# A nanobody against a heavy-metal-associated domain

The surface this nanobody covers is one face of a helix and the strand beside it, on a heavy-metal-associated domain-containing protein from Actinomycetes. The helix presents mostly small side chains at one end and a cluster of glutamates at the other.

Target sequence: MTTTSVTVQGMTCGHCVASVTEELSEIAGVRAVDVVLETGAVTITSDAPLDPADVESAVTEAGYALA

Starting nanobody: QVKLEESGGGSVQTGGSLRLTCAASGRIDFILRMGWFRQAPGKEREFVSGIRWSRGSSGYADSVKGRFTISRDNAKNTVDLQMNSLKPEDTAIYYCAARVLELESGHFTLRYYWGQGTQVTVSS

This is the structural model for those sequences.
């Protein structure tokens, strides 16, 4: 299990978090996602290290940006 | 906590049909996805079908495409799997699975839930 930590800008509500989490959960090997709404901090637990491009693509697909 | 309860399993002959239902209950903040996996004796659990909750898009394993149809009821928090043209190789325990986003103490946490399974047996 590997942990990836990123900050996502612009998440202001539960629906925002749901959109980002849905896209992140579709990345192969993702097992858990935790989001602190107040700060935008996202912690992703996965079977193997994630490709940073996959994480950025998931966040962008949801309509948001990495900090 | 979320609970998933499956129903609709049983025995049918080859070519028959069954409809499985999975109901999610308990504290449900945001369902992201629900679906079905199956495990035949001596085999690993495999994906069967899933539906994204917000988008409504569905996916199927190649082995069931054209025979199985997944649908959801947002108001009841249920998914159904209509299984047609059943074959002996579809015999397995069918498990409902859900991805749920839960809010607790300022954290949104993705949780995965599984049902206890329902047996489907297809005889020749």
């Amino acid at each position: 299990m590997t942990t990836t930590s990123v900050t996502v800008q612009g998440m202001t509500c539960g629906h925002c978090v749901a959109s980002v989490t849905e896209e992140l959960s579709e990345i192969a090997g993702v097992r858990a996602v935790d989001v602190v709404l107040e700060t935008g901090a996202v912690t992703i637990t996965s079977d193997a290290p994630l490709d940073p491009a996959d994480v950025e693509s998931a966040v962008t697909e949801a309509g948001y940006a990495l900090a | 906590q979320v609970k998933l309860e499956e129903s609709g399993g049983g025995s049918v002959q080859t070519g028959g049909s069954l409809r499985l239902t999975c109901a999610a209950s308990g504290r449900i903040d945001f369902i992201l996805r629900m679906g079905w996996f199956r495990q035949a004796p001596g085999k690993e659990r495999e994906f069967v079908s899933g539906i994204r909750w917000s988008r409504g898009s569905s996916g199927y394993a190649d082995s069931v495409k054209g025979r199985f149809t997944i649908s959801r009821d947002n108001a009841k928090n249920t998914v159904d799997l209509q299984m047609n043209s059943l074959k002996p190789e579809d015999t397995a325990i069918y498990y409902c699975a859900a991805r749920v986003l839960e809010l607790e103490s300022g954290h949104f946490t993705l949780r995965y839930y599984w049902g206890q399974g329902t047996q489907v047996t297809v005889s020749s």

All structures and outcomes here are computed rather than measured, with each mutation judged from its predicted interface. Each round alters the working design, the best sequence so far, and only improvements are kept. Numbering runs sequentially along each chain, not by an antibody scheme, and the nanobody's binding loops are called CDR1, CDR2 and CDR3.

## The edge of the strand

In round 1, H107N is predicted to be detrimental to binding. The binder's His107, in CDR3, hydrogen-bonds to target Asp34 and rests against Asp34 and Val36. Asparagine can also form hydrogen bonds but may be a poor substitute for the ring's packing. The mutant has no reliably modelled pose to confirm this.

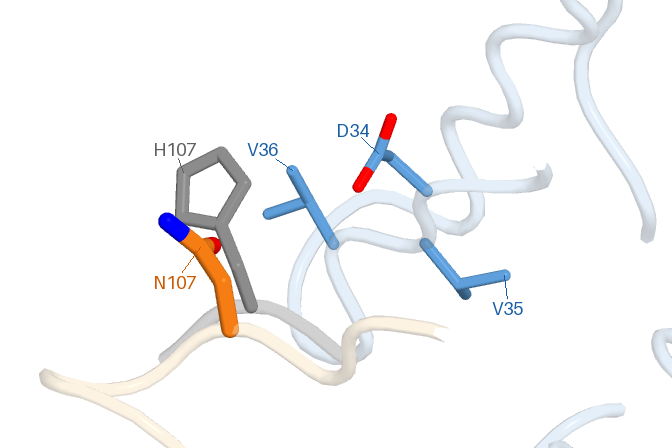
H107N beside target Asp34, Val35 and Val36, with the old side chain gray, the new one orange and target residues blue. The close-ups each come from a single predicted structure, whose polar contacts are dashed; the description keeps to bonds found in a majority of the models.

Round 2 modifies the same position through H107Y, and predicted affinity falls. Tyrosine supplies a ring, but a larger one with its polar group farther out. Its contacts are uncertain, though the two substitutions together suggest that histidine's particular size and polarity suit target Asp34 and Val36. His107 stays.

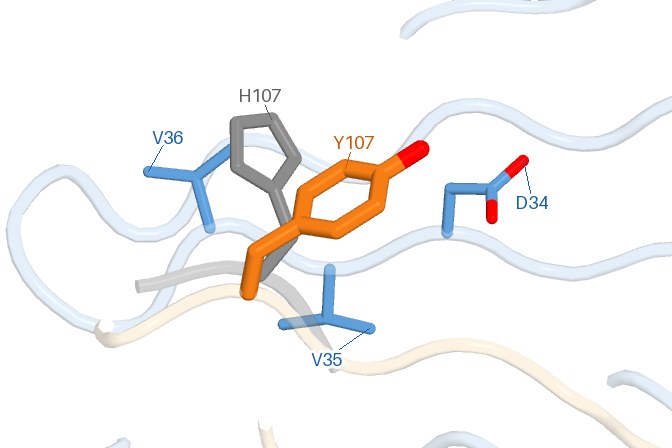
H107Y beside target Asp34, Val35 and Val36.

## Along the helix

In round 3, the binder bearing L32N underperforms the working design in the prediction. Leu32 of CDR1 lies against target Ala18, Thr21 and Glu22. The mutant cannot be placed with confidence, but a polar amide would plausibly pay a price for shedding water where leucine packs readily.

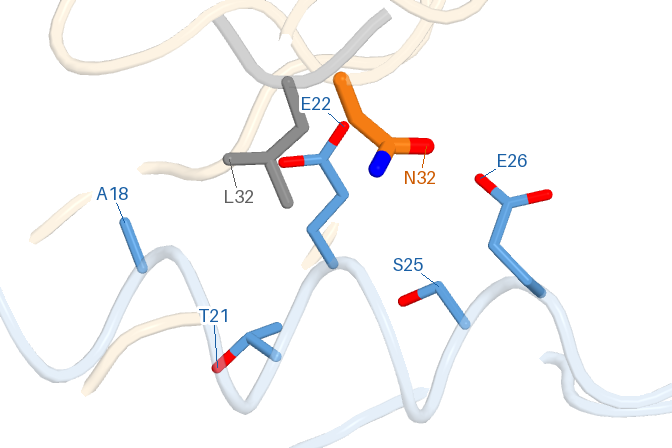
L32N with target Ala18, Thr21, Glu22, Ser25 and Glu26.

Carrying R33Y in round 4, the nanobody is expected to bind more weakly than the working design. Arg33 of CDR1 forms a salt bridge, a pairing of opposite charges, with target Glu26. Neutral tyrosine cannot do so, which is a likely explanation, although its position is unresolved.

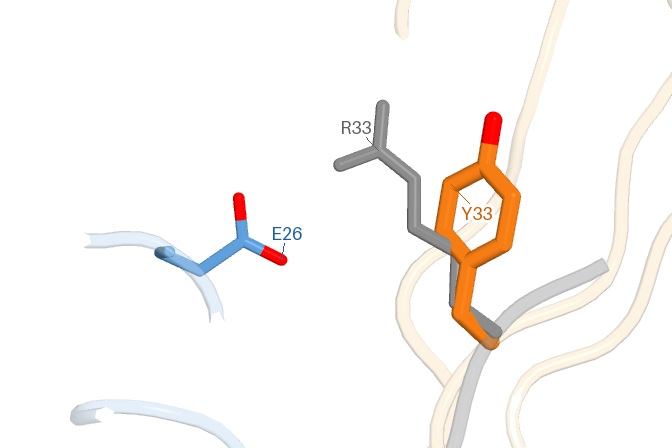
R33Y near target Glu26.

The R52K mutation of round 5 seems to hurt predicted binding. Arg52 of CDR2 forms salt bridges with target Glu22, Glu23 and Glu26. Lysine keeps the charge, but its compact amino group may not span the cluster as arginine's broad guanidinium does. No dependable structure is available to check this.

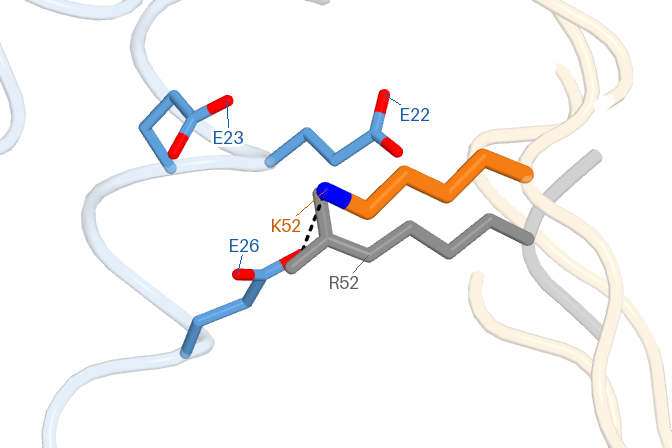
R52K among target Glu22, Glu23 and Glu26.

Applied in round 6, L101V is predicted to weaken binding. Leu101 of CDR3 covers a largely nonpolar patch made by target Val17, Ala18 and Thr21. Valine is also hydrophobic but shorter, so it may fail to reach across the patch. The mutant's arrangement remains uncertain.

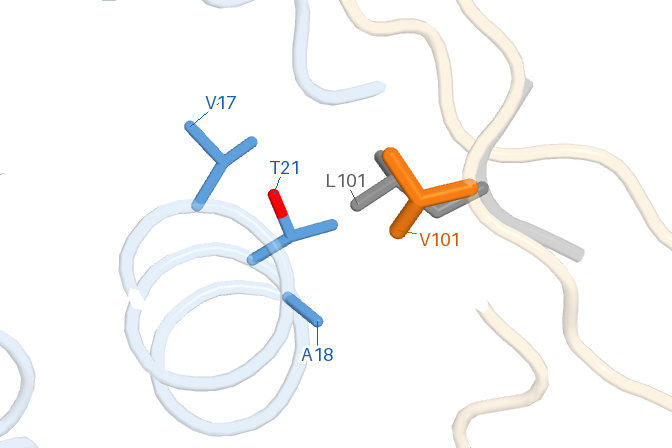
L101V with target Val17, Ala18 and Thr21.

Round 7 alters the binder through R99L, and its computed affinity falls. Arg99 of CDR3 hydrogen-bonds to the side chain and backbone of target Ser25 and pairs with Glu26. No trustworthy pose emerges, but a leucine side chain can supply none of these polar interactions.

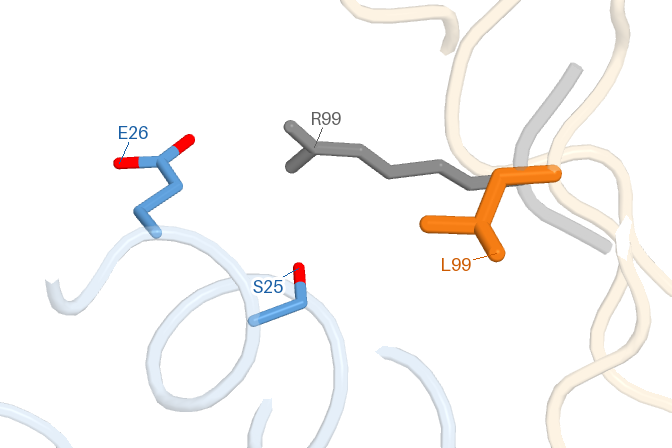
R99L beside target Ser25 and Glu26.

In round 8, the binder bearing R33K is predicted to outperform the working design by a wide margin, and it takes that design's place. Lys33 makes the same salt bridge to target Glu26 as Arg33, so the contacts do not explain the gain. Possibly the smaller charged tip fits more easily at a glutamate that binder Arg52 and Arg99 also approach.

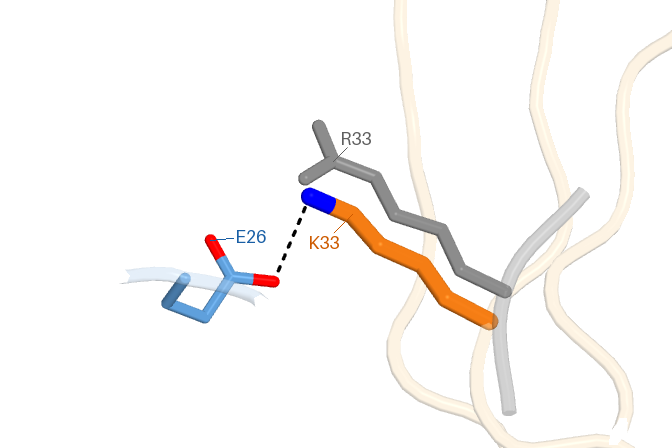
R33K near target Glu26.

Carrying L101K in round 9, the nanobody is expected to be a far weaker binder. The mutation replaces the leucine on target Val17, Ala18 and Thr21 with a charged residue, and the complex can no longer be modelled confidently. Taken with the valine result, this suggests that the patch needs both reach and nonpolar character.

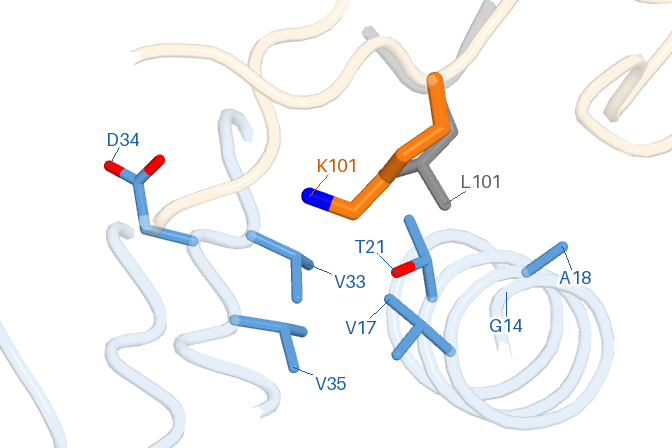
L101K with target Val17, Ala18, Thr21 and the strand from Val33 to Val35.

In round 10, S54I seems to help predicted binding and is carried forward. In the design entering this round, Ser54 of CDR2 only grazes target Glu22. Isoleucine packs against Ala18 and Glu22, and its backbone hydrogen-bonds to Glu22. The binder's Trp53 and Arg55 gain backbone hydrogen bonds to that glutamate too, and Arg55 settles against target Glu61. The added packing may seat the loop so that its backbone cradles the carboxylate.

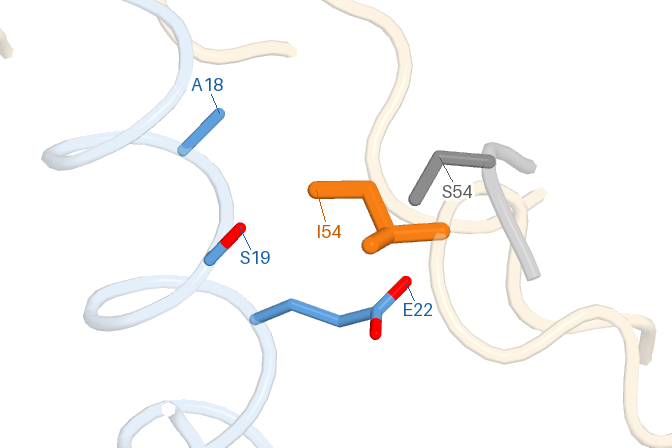
S54I with target Ala18, Ser19 and Glu22.

Applied in round 11, F30V is predicted to be highly detrimental to binding. Phe30 of CDR1 lies across target Gly14, His15 and Ala18, whereas valine just brushes Ala18. The backbone hydrogen bonds from binder Trp53 and Arg55 to target Glu22 also disappear, suggesting that the large ring helps hold the neighbouring loop in position on the helix.

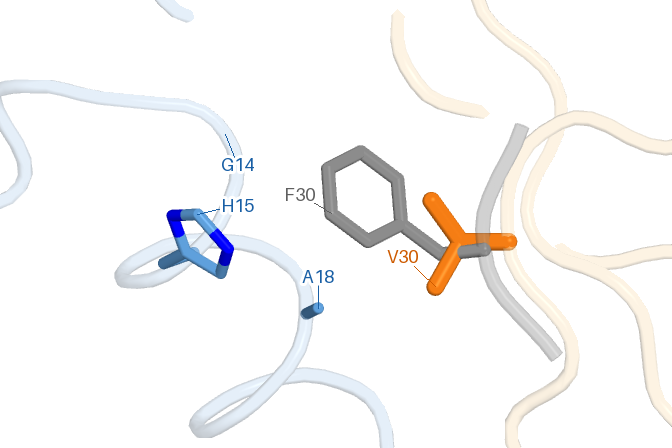
F30V beside target Gly14, His15 and Ala18.

## Between helix and strand

Round 12 modifies CDR3 through F108Y, and predicted affinity rises, so tyrosine joins the working design. Like phenylalanine, it nestles against target Gly14, Val17 and Leu37 while its backbone hydrogen-bonds to that of Val35. The added hydroxyl has no identified partner, leaving the improvement unexplained by the contacts.

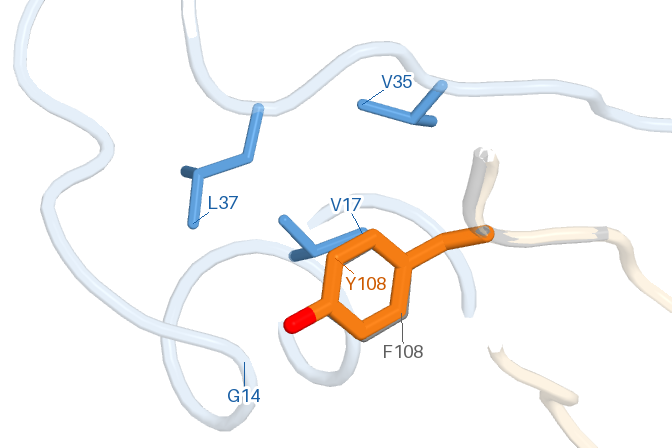
F108Y with target Gly14, Val17, Val35 and Leu37.

In round 13, the binder bearing Y108W performs much like the working design in the prediction. Tryptophan retains the packing against target Gly14 and Val17 and the backbone bond to Val35, but loses touch with Leu37. The site appears to tolerate a larger aromatic group without rewarding it, and Tyr108 remains.

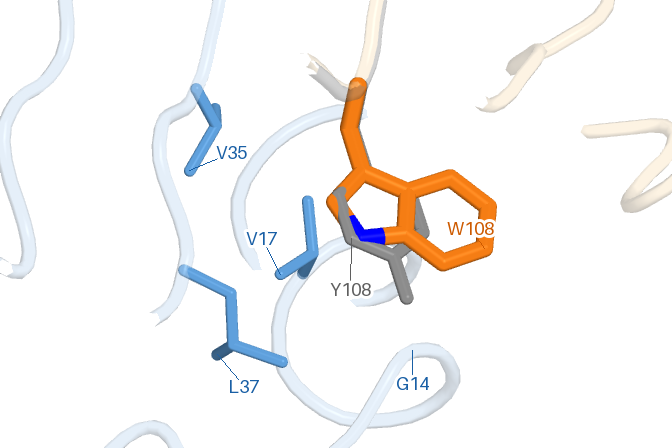
Y108W with target Gly14, Val17, Val35 and Leu37.

## The glutamate cluster

Carrying R99Q in round 14, the nanobody is expected to bind far more weakly. Glutamine still hydrogen-bonds to target Ser25, as binder Lys33 now does, but lacks arginine's bond to the Ser25 backbone and its salt bridge to Glu26. Binder Arg55 also loses its backbone bond to target Glu22. Since both leucine and glutamine fall short, charge and length probably matter here.

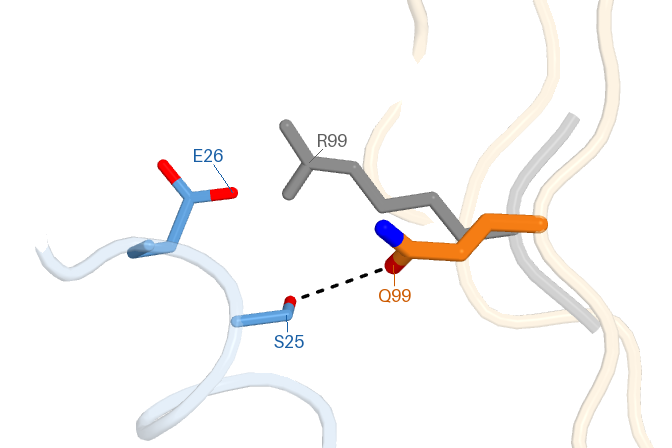
R99Q beside target Ser25 and Glu26.

The I54P mutation of round 15 seems to hurt predicted binding badly. Proline touches target Glu22 but not Ala18, and it has no backbone NH to donate. The backbone bonds to Glu22 vanish at binder positions 53, 54 and 55, a loss apparently not offset when Arg52 regains a salt bridge to target Glu26.

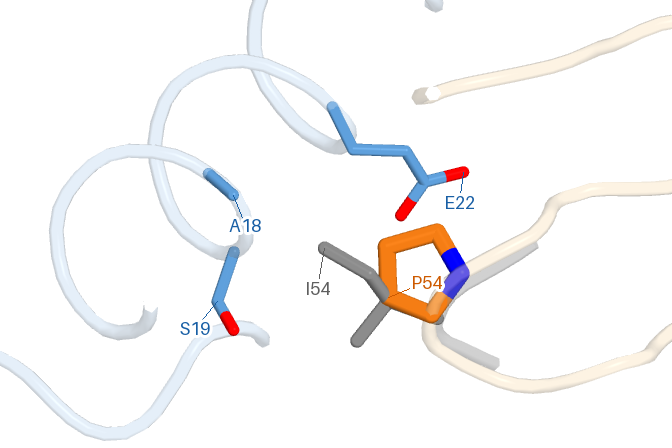
I54P with target Ala18, Ser19 and Glu22.

Applied in round 16, R55K is predicted to be roughly neutral for binding. Lysine preserves this CDR2 position's salt bridges to target Glu23 and Glu61 and its backbone bond to Glu22. Arginine's additional packing against Glu61 and its bond to that residue's backbone therefore seem dispensable. With no clear gain, Arg55 stays.

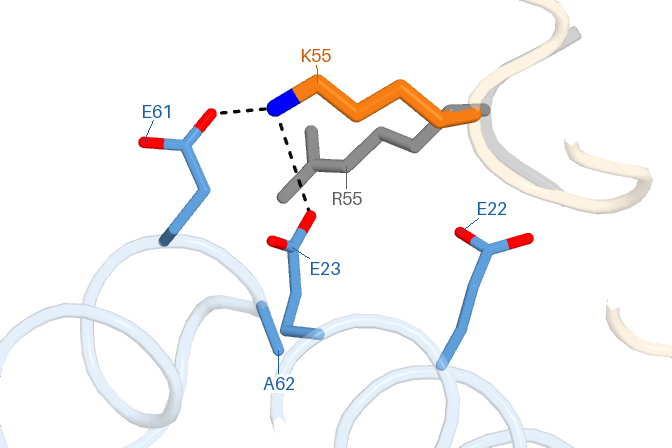
R55K among target Glu22, Glu23, Glu61 and Ala62.

Round 17 alters the same position through R55P, and computed affinity falls steeply. Proline makes no lasting contact with the target, giving up the salt bridges to Glu23 and Glu61. Binder Trp53 and Ile54 also lose their backbone bonds to target Glu22, although binder Arg99 now pairs with it. Lost charge and a disturbed backbone may both contribute, and this mutation cannot separate them.

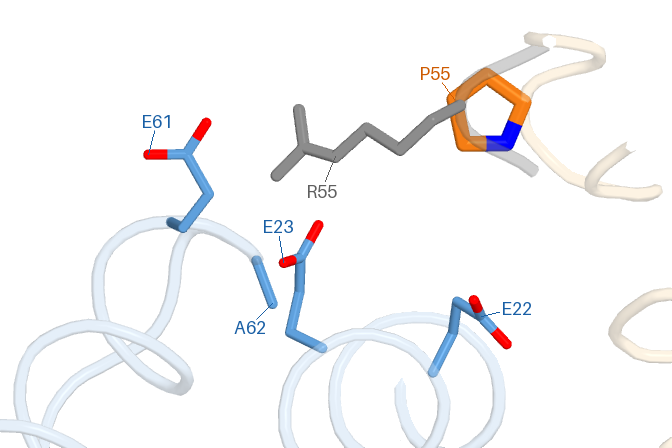
R55P among target Glu22, Glu23, Glu61 and Ala62.

In round 18, the binder bearing K33N is predicted to fall far below the working design. Short, neutral asparagine loses the salt bridge to target Glu26 and finds no stable replacement. Binder Arg52 trades its packing against Glu26 for a salt bridge, while Phe30 loses contact with target Ala18 and Trp53 its bond to target Glu22. Together with the tyrosine result, this points to a need for positive charge at position 33.

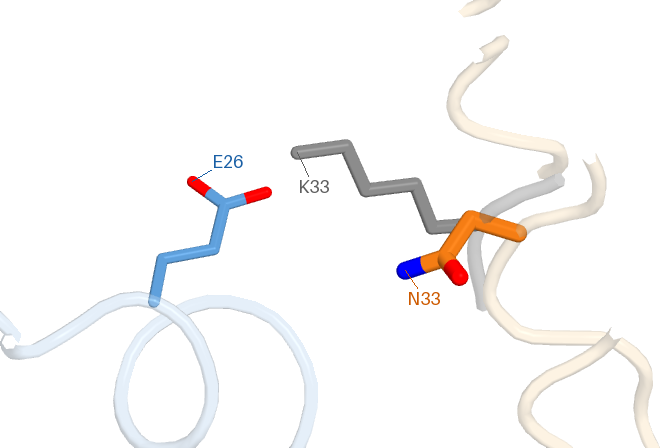
K33N near target Glu26.

## The whole interface

The best design carries R33K, S54I and F108Y. Its interface is modelled with confidence, and it is predicted to bind far better than the starting nanobody.

Final nanobody: QVKLEESGGGSVQTGGSLRLTCAASGRIDFILKMGWFRQAPGKEREFVSGIRWIRGSSGYADSVKGRFTISRDNAKNTVDLQMNSLKPEDTAIYYCAARVLELESGHYTLRYYWGQGTQVTVSS

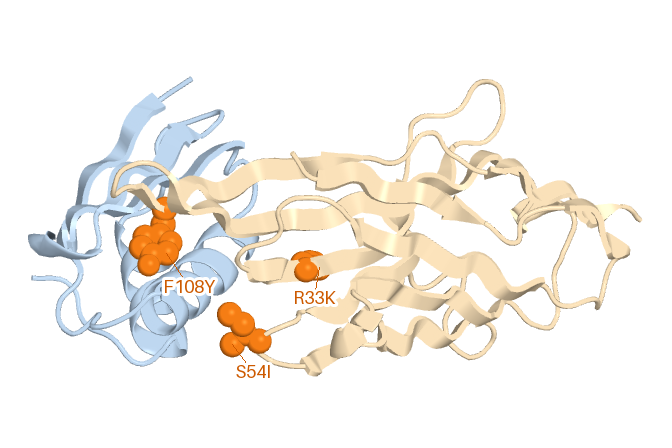
The final complex, with the target pale blue, the binder pale orange and the side chains changed by R33K, S54I and F108Y as orange spheres.

Opposite the target's glutamates, the predictions favor positive side chains chosen position by position: lysine at binder position 33, arginine at 52 and 99, and either at 55. They also favor isoleucine at 54, in a CDR2 loop whose backbone is free to hydrogen-bond to target Glu22.

Around the target's Gly14, Val17, Ala18 and Thr21, they favor substantial hydrophobic or aromatic side chains on the binder: Phe30, Leu32, Leu101, and tyrosine or tryptophan at 108. Along the strand, binder His107 is preferred against target Asp34, while the untested Thr109 and Leu110 contact target Asp34 and Val33, respectively. The predictions argue against shrinking the hydrophobic residues or giving them amides or charges, against removing the charge at 33 or 99, and against proline at 54 or 55.